Side-chain replacements in a nanobody directed at a rosid pentatricopeptide repeat protein

The starting design was a nanobody (VHH) set against a largely helical pentatricopeptide repeat-containing protein from rosids, possibly a single domain of it. All structures and changes in binding described here are computational predictions, and none was observed experimentally.

Target sequence: MKSGLKVFDEIPKWNVVAWTSLIAGYVNNDCASEAIRVFKDMESLNVEPNEITLVNVHVACARSRDLGTGKLVHSRVHQLGYDPFVSNCNPNLVLATAIFNVYVKCSNLNTARDLFDKMPKRNLVAWN

Starting nanobody, numbered sequentially rather than by an antibody scheme: QVQLQESGGGLVQPGGSLRLSCAASGSTSSIHVMGWYRQAPGKQRELVAAITINSYTYYADSVKGRFTISRDNAKNTVYLQMNSLKPEDTAVYYCTAFSRTAKRIYWGQGTQVTVSS

Here is the predicted structure of the unmutated complex.
């Protein structure tokens, strides 16, 4: 067998749920840097992340204190139309909290306070 | 250049068990994730289970609690223990592996699993 591919020139992709579960596995076992690497693997195969993916990656960025990656993934949230801090969105509070926590854990408290002020109205998570 | 060789498929009655194996050969040092896909007649291909080199797992909801994926990194082999099999588990099961350095997913030839009375 030359390549192990079943379908000639097309490479089938694992779905977003599978990738997200593996990322979450690394996050839940204190392997935050590897979770970020798996997210990059997922994107290298052109698998579009969903909101659950982005939550887990922000948790990983917060735990690893990786502000640079956290900002890039936050920008990705905006590009995909999920930004919970933009007006007239139907906000995802879990995602908002995950993004906010990146800035808190990375000691970017001015940005964290700005985001807290923009937090969606209902059921705000208490600031630690 | 990774080759995947499946074994362990066959016919089984409902409620029975099978164990699938898949050995990887070739340039295996960069394989980070291995797993199993299945395709039943007339259905879309479904990723059933996957396991990272660090033993973190994914399971499709349809198989949680019944199937267990495991991995022997020394042998570059992945296993799927399938318990409490149902007729809806009937499919061709394909081994799959992701190589991080090649940025490529490899597929085996498939092994038939048939669950019928």
């Amino acid at each position: 067998m030359k390549s192990g591919l079943k379908v000639f020139d097309e490479i089938p992709k694992w779905n977003v749920v599978a990738w997200t579960s593996l990322i979450a596995g690394y996050v839940n076992n204190d392997c935050a840097s590897e979770a970020i690497r798996v997210f990059k693997d997922m994107e290298s195969l052109n698998v579009e992340p969903n909101e659950i993916t982005l939550v887990n990656v922000h948790v990983a960025c917060a735990r690893s204190r990786d502000l640079g990656t956290g900002k890039l993934v936050h920008s990705r949230v905006h590009q995909l139309g999920y930004d919970p801090f933009v007006s007239n969105c139907n906000p995802n509070l879990v995602l908002a909290t995950a993004i906010f926590n990146v800035y808190v854990k990375c000691s970017n408290l001015n940005t964290a306070r700005d985001l807290f002020d923009k937090m969606p109205k209902r059921n705000l998570v208490a600031w630690n | 250049q990774v080759q995947l060789q499946e074994s362990g498929g066959g016919l089984v009655q409902p409620g029975g068990s099978l164990r699938l194996s898949c050995a990887a050969s070739g340039s295996t040092s960069s394989i980070h994730v291995m797993g199993w896909y299945r395709q039943a007649p007339g259905k879309q291909r479904e990723l059933v289970a996957a396991i990272t080199i660090n033993s973190y797992t994914y399971y499709a909801d349809s198989v949680k609690g019944r199937f267990t994926i495991s991995r022997d990194n020394a042998k570059n082999t992945v296993y799927l223990q399938m318990n409490s099999l149902k007729p809806e588990d009937t499919a061709v099961y394909y081994c799959t592996a992701f190589s991080r350095t090649a940025k490529r997913i490899y597929w085996g030839q498939g092994t038939q699993v048939t669950v019928s009375s």

Target W14, in a loop, lay among nanobody V33 of CDR1, framework residues Y37, L47 and T96, and F98 and I105 of CDR3. CDR2 ran along a target helix, with nanobody Y58 near its beginning and T52, N54 and Y56 around target Y26. On another helix, target E34 and D41 formed salt bridges with nanobody R100. Each round altered the running best, initially this design, and was compared with it.

Round 1 made the CDR1 replacement H32->W, which scored far below the starting design. Histidine had hydrogen-bonded to target Y26 and E34, whereas the tryptophan variant could not be placed reliably on the target. The double ring may have been too bulky for this site.

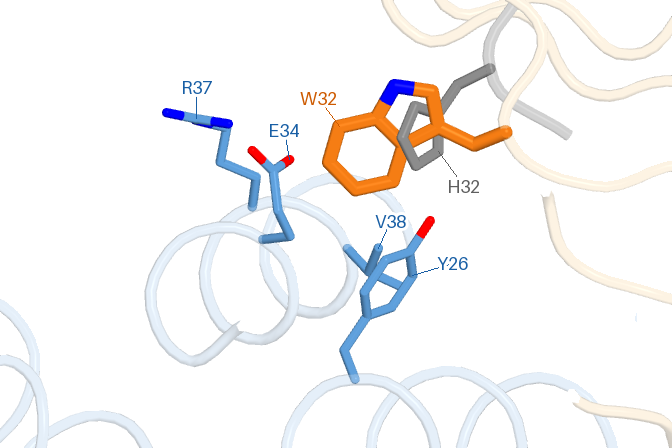
H32->W beside target Y26, E34, R37 and V38, with the old side chain gray, the new one orange and target residues blue. Only one of the repeated predictions is pictured each time, with dashes for its possible hydrogen bonds; the text goes by what most predictions agree on, which may be fewer bonds.

In round 2, T96->R, at the base of CDR3, was expected to hurt binding severely. Threonine had rested against target W14, and with arginine no dependable complex emerged. A long, charged side chain probably could not fit among the residues surrounding that ring.

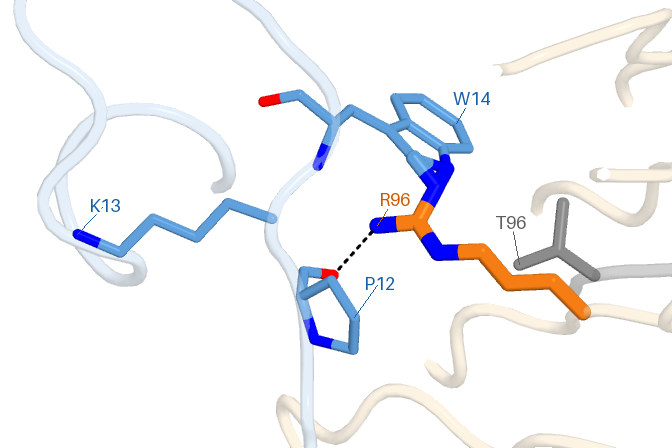
T96->R with target P12, K13 and W14.

Round 3 introduced R100->S in CDR3 and scored far below the running best. Arginine had paired with target E34 and D41, despite the like charge of target R37 nearby. The serine variant had no well-defined binding position, suggesting that a short, neutral group could not substitute for those salt bridges.

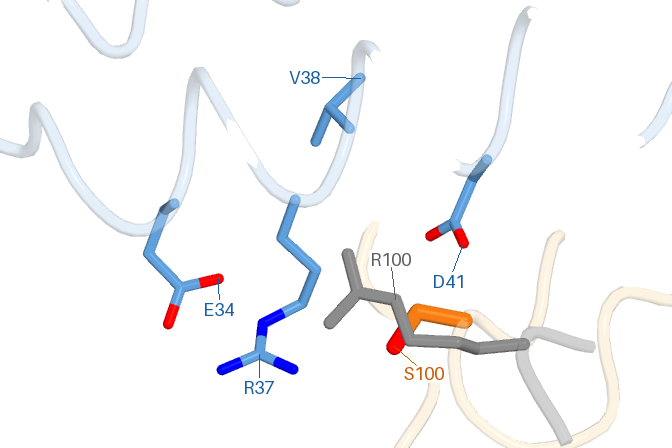
R100->S with target E34, R37, V38 and D41.

V33->I in CDR1, tested in round 4, scored far above the running best. Valine had touched target W14 and L22; isoleucine kept both and reached W19, its extra carbon presumably filling a hydrophobic gap. Elsewhere, nanobody K103 came to lie against target S44, and nanobody H32 lost its hydrogen bonds in this model. The variant became the running best.

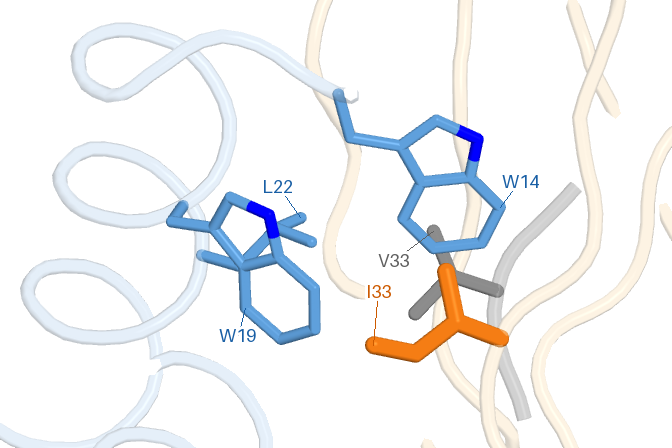
V33->I with target W14, W19 and L22.

Round 5 combined N54->D/R104->K, and the pair was expected to help. In CDR2, aspartate retained asparagine's hydrogen bond and close contact with target Y26, although it put a negative charge near target E34. In CDR3, lysine only grazed target L45, as arginine had. These contacts did not explain the gain, and neither replacement could be credited alone. Both were carried forward.

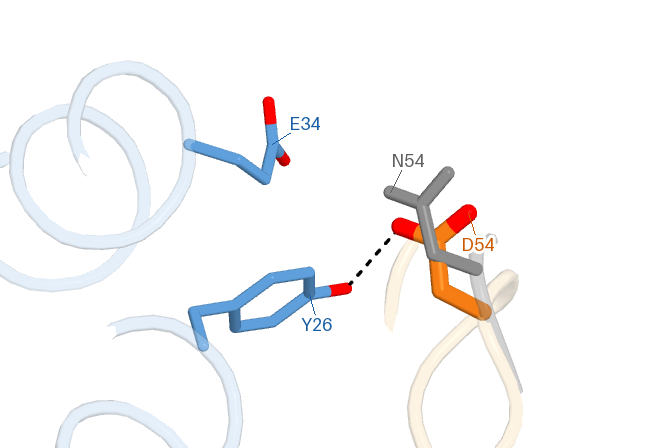
N54->D with target Y26 and E34.

In round 6, H32->F/F98->Y scored about level with the running best. Phenylalanine at 32 gave up the hydrogen bond to target E34 that histidine made in the running best, and lay against Y26, E34 and V38. Tyrosine at 98 kept target W14, D41 and L45 as neighbours and hydrogen-bonded to D41. Nanobody T96 lost a hydrogen bond to target W14, and K103 left target S44. Gains and losses may have balanced, and the pair was not kept.

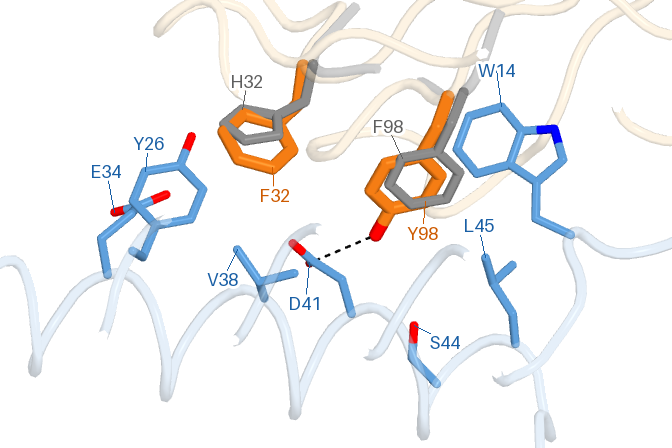
H32->F/F98->Y with target W14, Y26, E34, V38, D41, S44 and L45.

Round 7 tested H32->F alone, with no appreciable change in predicted binding. The ring exchanged the hydrogen bond to target E34 for contact with Y26 and V38, while nanobody Y37 gained a hydrogen bond to the backbone of target W14. Position 32 thus appeared to accept a single ring, polar or not, though it had not accepted tryptophan. Histidine was retained.

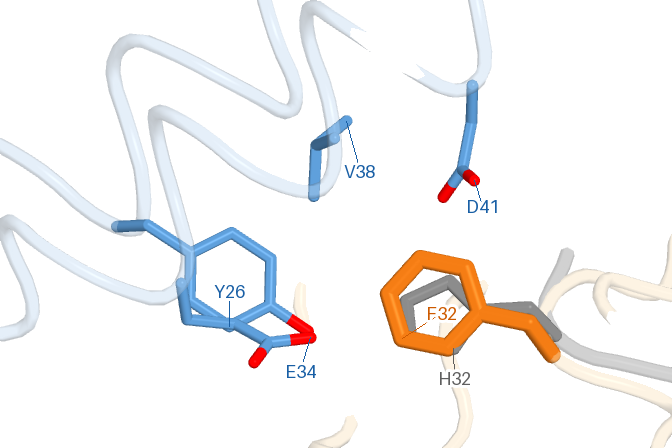
H32->F with target Y26, E34, V38 and D41.

The CDR3 replacement of round 8, F98->N, was expected to hurt considerably. Phenylalanine had pressed against target W14, D41 and L45, but asparagine only brushed W19, D41 and L45. The small amide probably left the nonpolar surface between W14 and L45 poorly covered.

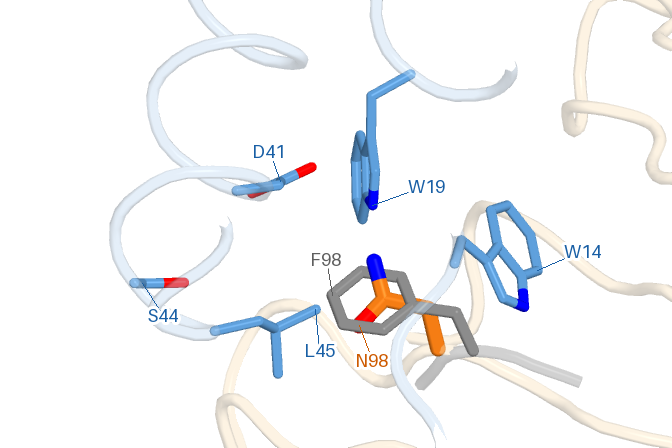
F98->N with target W14, W19, D41, S44 and L45.

With Y56->E in CDR2, round 9 scored much the same as the running best. Tyrosine had lain over target G25, Y26 and N29; glutamate stayed against G25 and Y26 and hydrogen-bonded to N29. Nanobody F98 gained contact with target W19, and R100 lost contact with target R37. An aromatic ring seemed unnecessary at 56, but the replacement was not adopted.

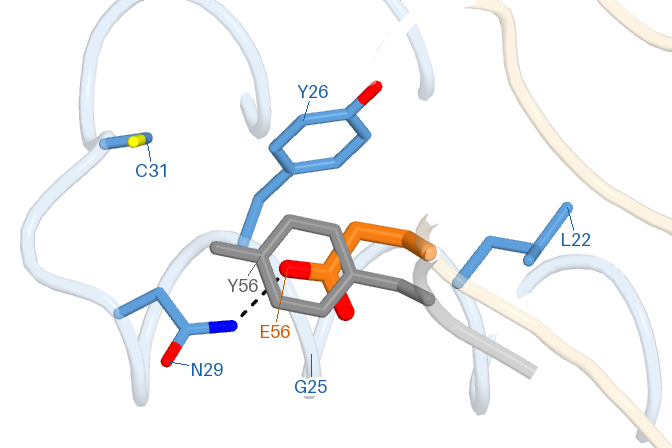
Y56->E with target L22, G25, Y26, N29 and C31.

Round 10 paired Y58->D/Y106->F and scored far below the running best. Y58, in CDR2, had covered target V17, A18 and S21, while Y106, in CDR3, had made no consistent contact. The variant's placement was uncertain. Exchanging a ring for a short acid over a mostly nonpolar patch was the likelier cause, although the two replacements were not separated.

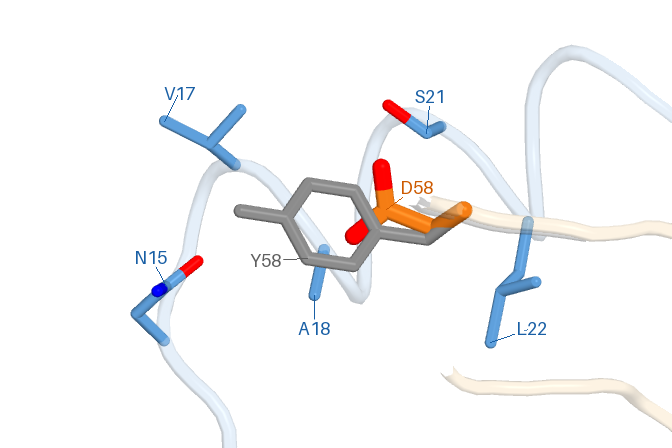
Y58->D, with the variant laid onto the earlier design's pose, beside target N15, V17, A18, S21 and L22.

Y56->T/K103->N, in round 11, was expected to hurt. Threonine kept target G25 and Y26 and gained L22 but no longer reached N29, and nanobody Y58 also met target L22. In CDR3, asparagine hydrogen-bonded to target S44, where lysine had simply rested. The shorter reach at 56 or the lost charge at 103 could have been responsible.

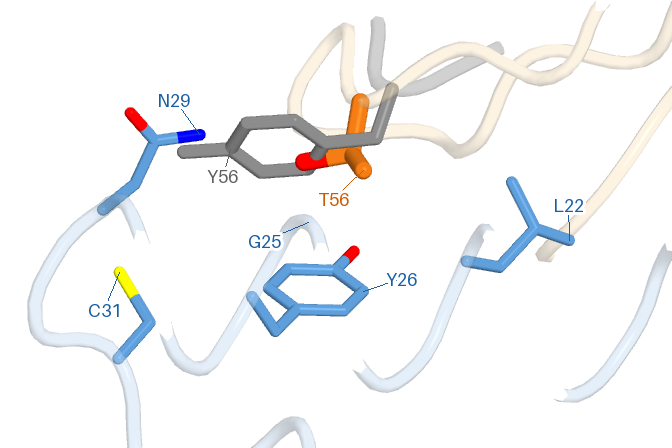
Y56->T with target L22, G25, Y26, N29 and C31.

In round 12, D54->I/K103->S scored far below the running best. Aspartate had hydrogen-bonded to target Y26 and lysine had touched target S44; the variant yielded no trustworthy arrangement. Isoleucine's side chain cannot make that hydrogen bond, which offered a plausible explanation, but a contribution from position 103 could not be excluded.

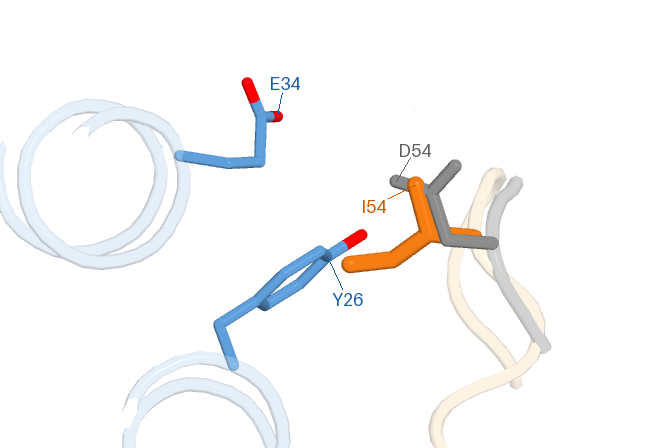
D54->I, with the variant laid onto the earlier design's pose, beside target Y26 and E34.

Round 13 made the replacement Y56->I, which scored above the running best. Isoleucine preserved tyrosine's contacts with target G25, Y26 and N29 and added L22. Nanobody Y58 also gained target L22, while R100 lost contact with target R37. Threonine had likewise reached L22, so the advantage may have come from a larger nonpolar side chain that extended from L22 all the way to N29. This variant became the running best.

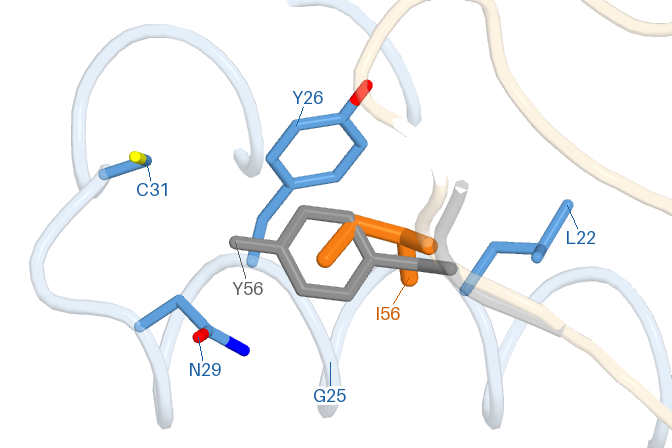
Y56->I with target L22, G25, Y26, N29 and C31.

For round 14, I33->V/Y58->N was expected to hurt binding. Valine gave up target W19, and asparagine kept target S21 and L22 but lost V17 and A18. The framework contacts also shifted: nanobody L47 moved from target W14 to A18, Y37 lost its hydrogen bond to the target K13 backbone, and W107 gained one to that of P12. Both replacements reduced nonpolar coverage, and round 4 suggested that the return to valine bore part of the cost.

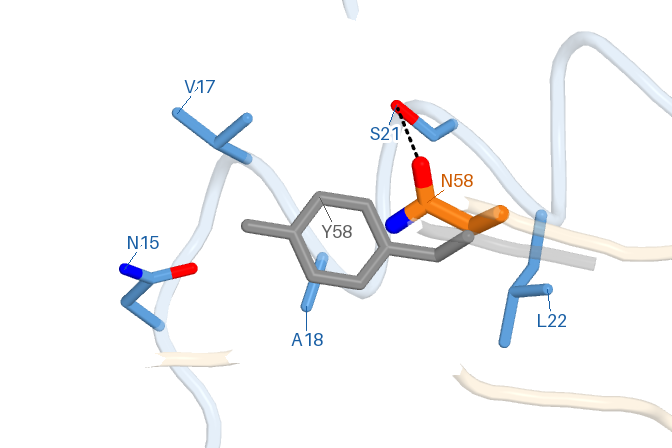
Y58->N with target N15, V17, A18, S21 and L22.

R100->H scored below the running best in round 15. Histidine lay against target R37 and D41 and hydrogen-bonded to D41, but the salt bridges to E34 and D41 disappeared. Nanobody Y37 also lost its hold on target K13 and W14. Together with the serine result, this suggested that the site favored arginine's length and positive charge.

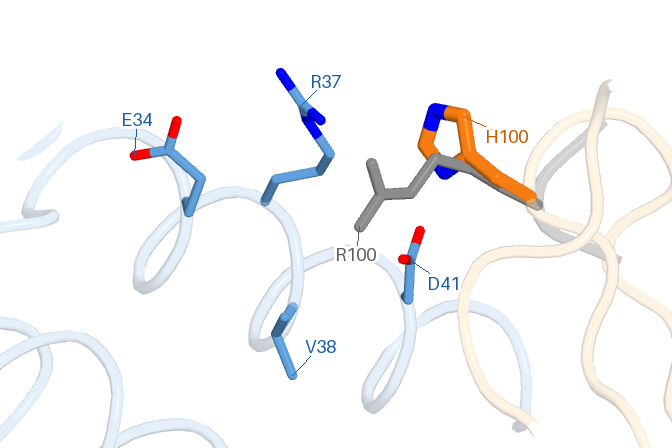
R100->H with target E34, R37, V38 and D41.

Round 16 changed CDR3 with F98->L/I105->T, a combination expected to hurt. Leucine kept target D41 and L45 but traded W14 for W19. Threonine, replacing an isoleucine seated against target W14 and L45, only skimmed I11, P12 and L45. Nanobody A50 gained contact with target W14 as Y37 lost it, and Y58 drew away from target V17 and S21. A looser enclosure of W14 was a likely cause, though it could not be assigned to either replacement.

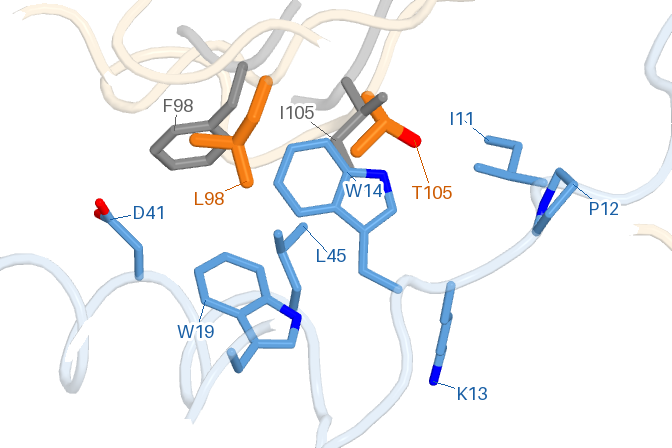
F98->L/I105->T with target I11, P12, K13, W14, W19, D41 and L45.

In round 17, D54->W scored far below the running best. Aspartate had hydrogen-bonded to target Y26, and the tryptophan variant could not be positioned with confidence. Relieving the like-charge approach to target E34 evidently did not compensate, and the position appeared to prefer a small polar residue.

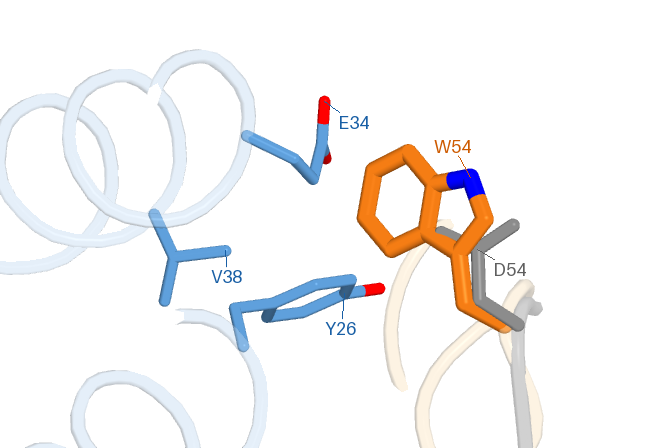
D54->W, with the variant laid onto the earlier design's pose, beside target Y26, E34 and V38.

Round 18 tested F98->Y alone, and predicted binding was essentially unchanged. The ring still met target W14, D41 and L45, and its hydroxyl added a hydrogen bond to D41, while nanobody K103 lost contact with target S44. The shared ring seemed to matter more than the hydroxyl, and phenylalanine was retained.

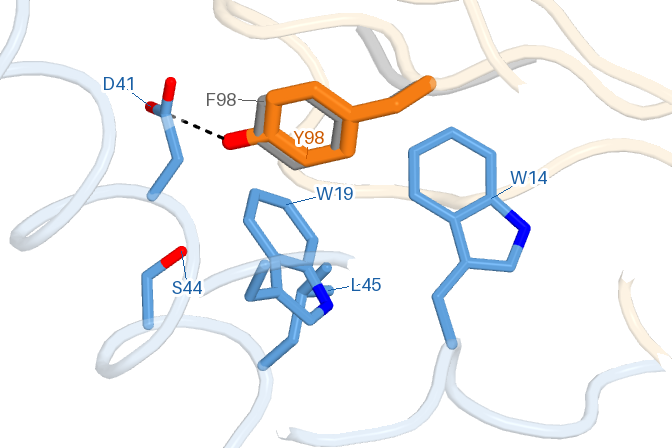
F98->Y with target W14, W19, D41, S44 and L45.

The best design overall was that of round 13, carrying V33->I/N54->D/Y56->I/R104->K. It scored far above the starting design, and its interface was predicted with confidence.

Final sequence: QVQLQESGGGLVQPGGSLRLSCAASGSTSSIHIMGWYRQAPGKQRELVAAITIDSITYYADSVKGRFTISRDNAKNTVYLQMNSLKPEDTAVYYCTAFSRTAKKIYWGQGTQVTVSS

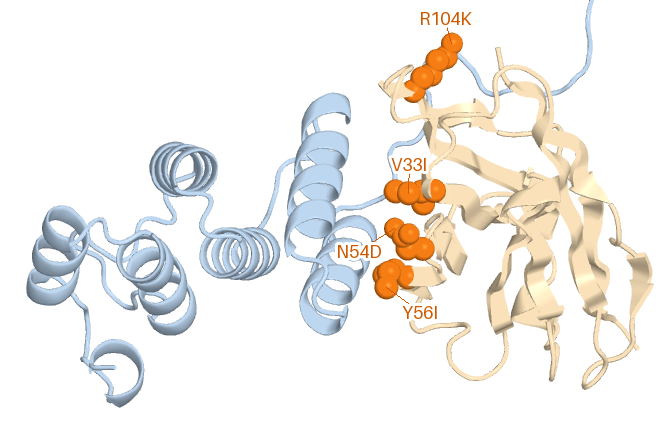
The whole final complex, with the target pale blue, the nanobody pale orange and the side chains that differ from the start shown as orange spheres.

Taken together, the predictions favored a close, mostly nonpolar enclosure of target W14. On the nanobody, this meant isoleucine at 33, also reaching target W19 and L22, and phenylalanine or tyrosine at 98, supported by Y37, L47, the small T96 and I105. Along the target helix from V17 to N29, they favored isoleucine at nanobody 56 and a small hydrogen-bonding residue, aspartate or asparagine, at 54 facing target Y26. Tyrosine at 58 also appeared useful, although it and I105 were only ever changed alongside other residues. Target E34 and D41 were best served by arginine at nanobody 100, while position 32 accepted histidine or phenylalanine.

The predictions disfavored tryptophan at nanobody 32 or 54, arginine at 96, a small polar residue at 98 and loss of the salt bridges at 100. New hydrogen bonds from positions 56 and 98 brought no net predicted gain, whereas the single replacements expected to help both extended hydrophobic contact while preserving that position's existing neighbours.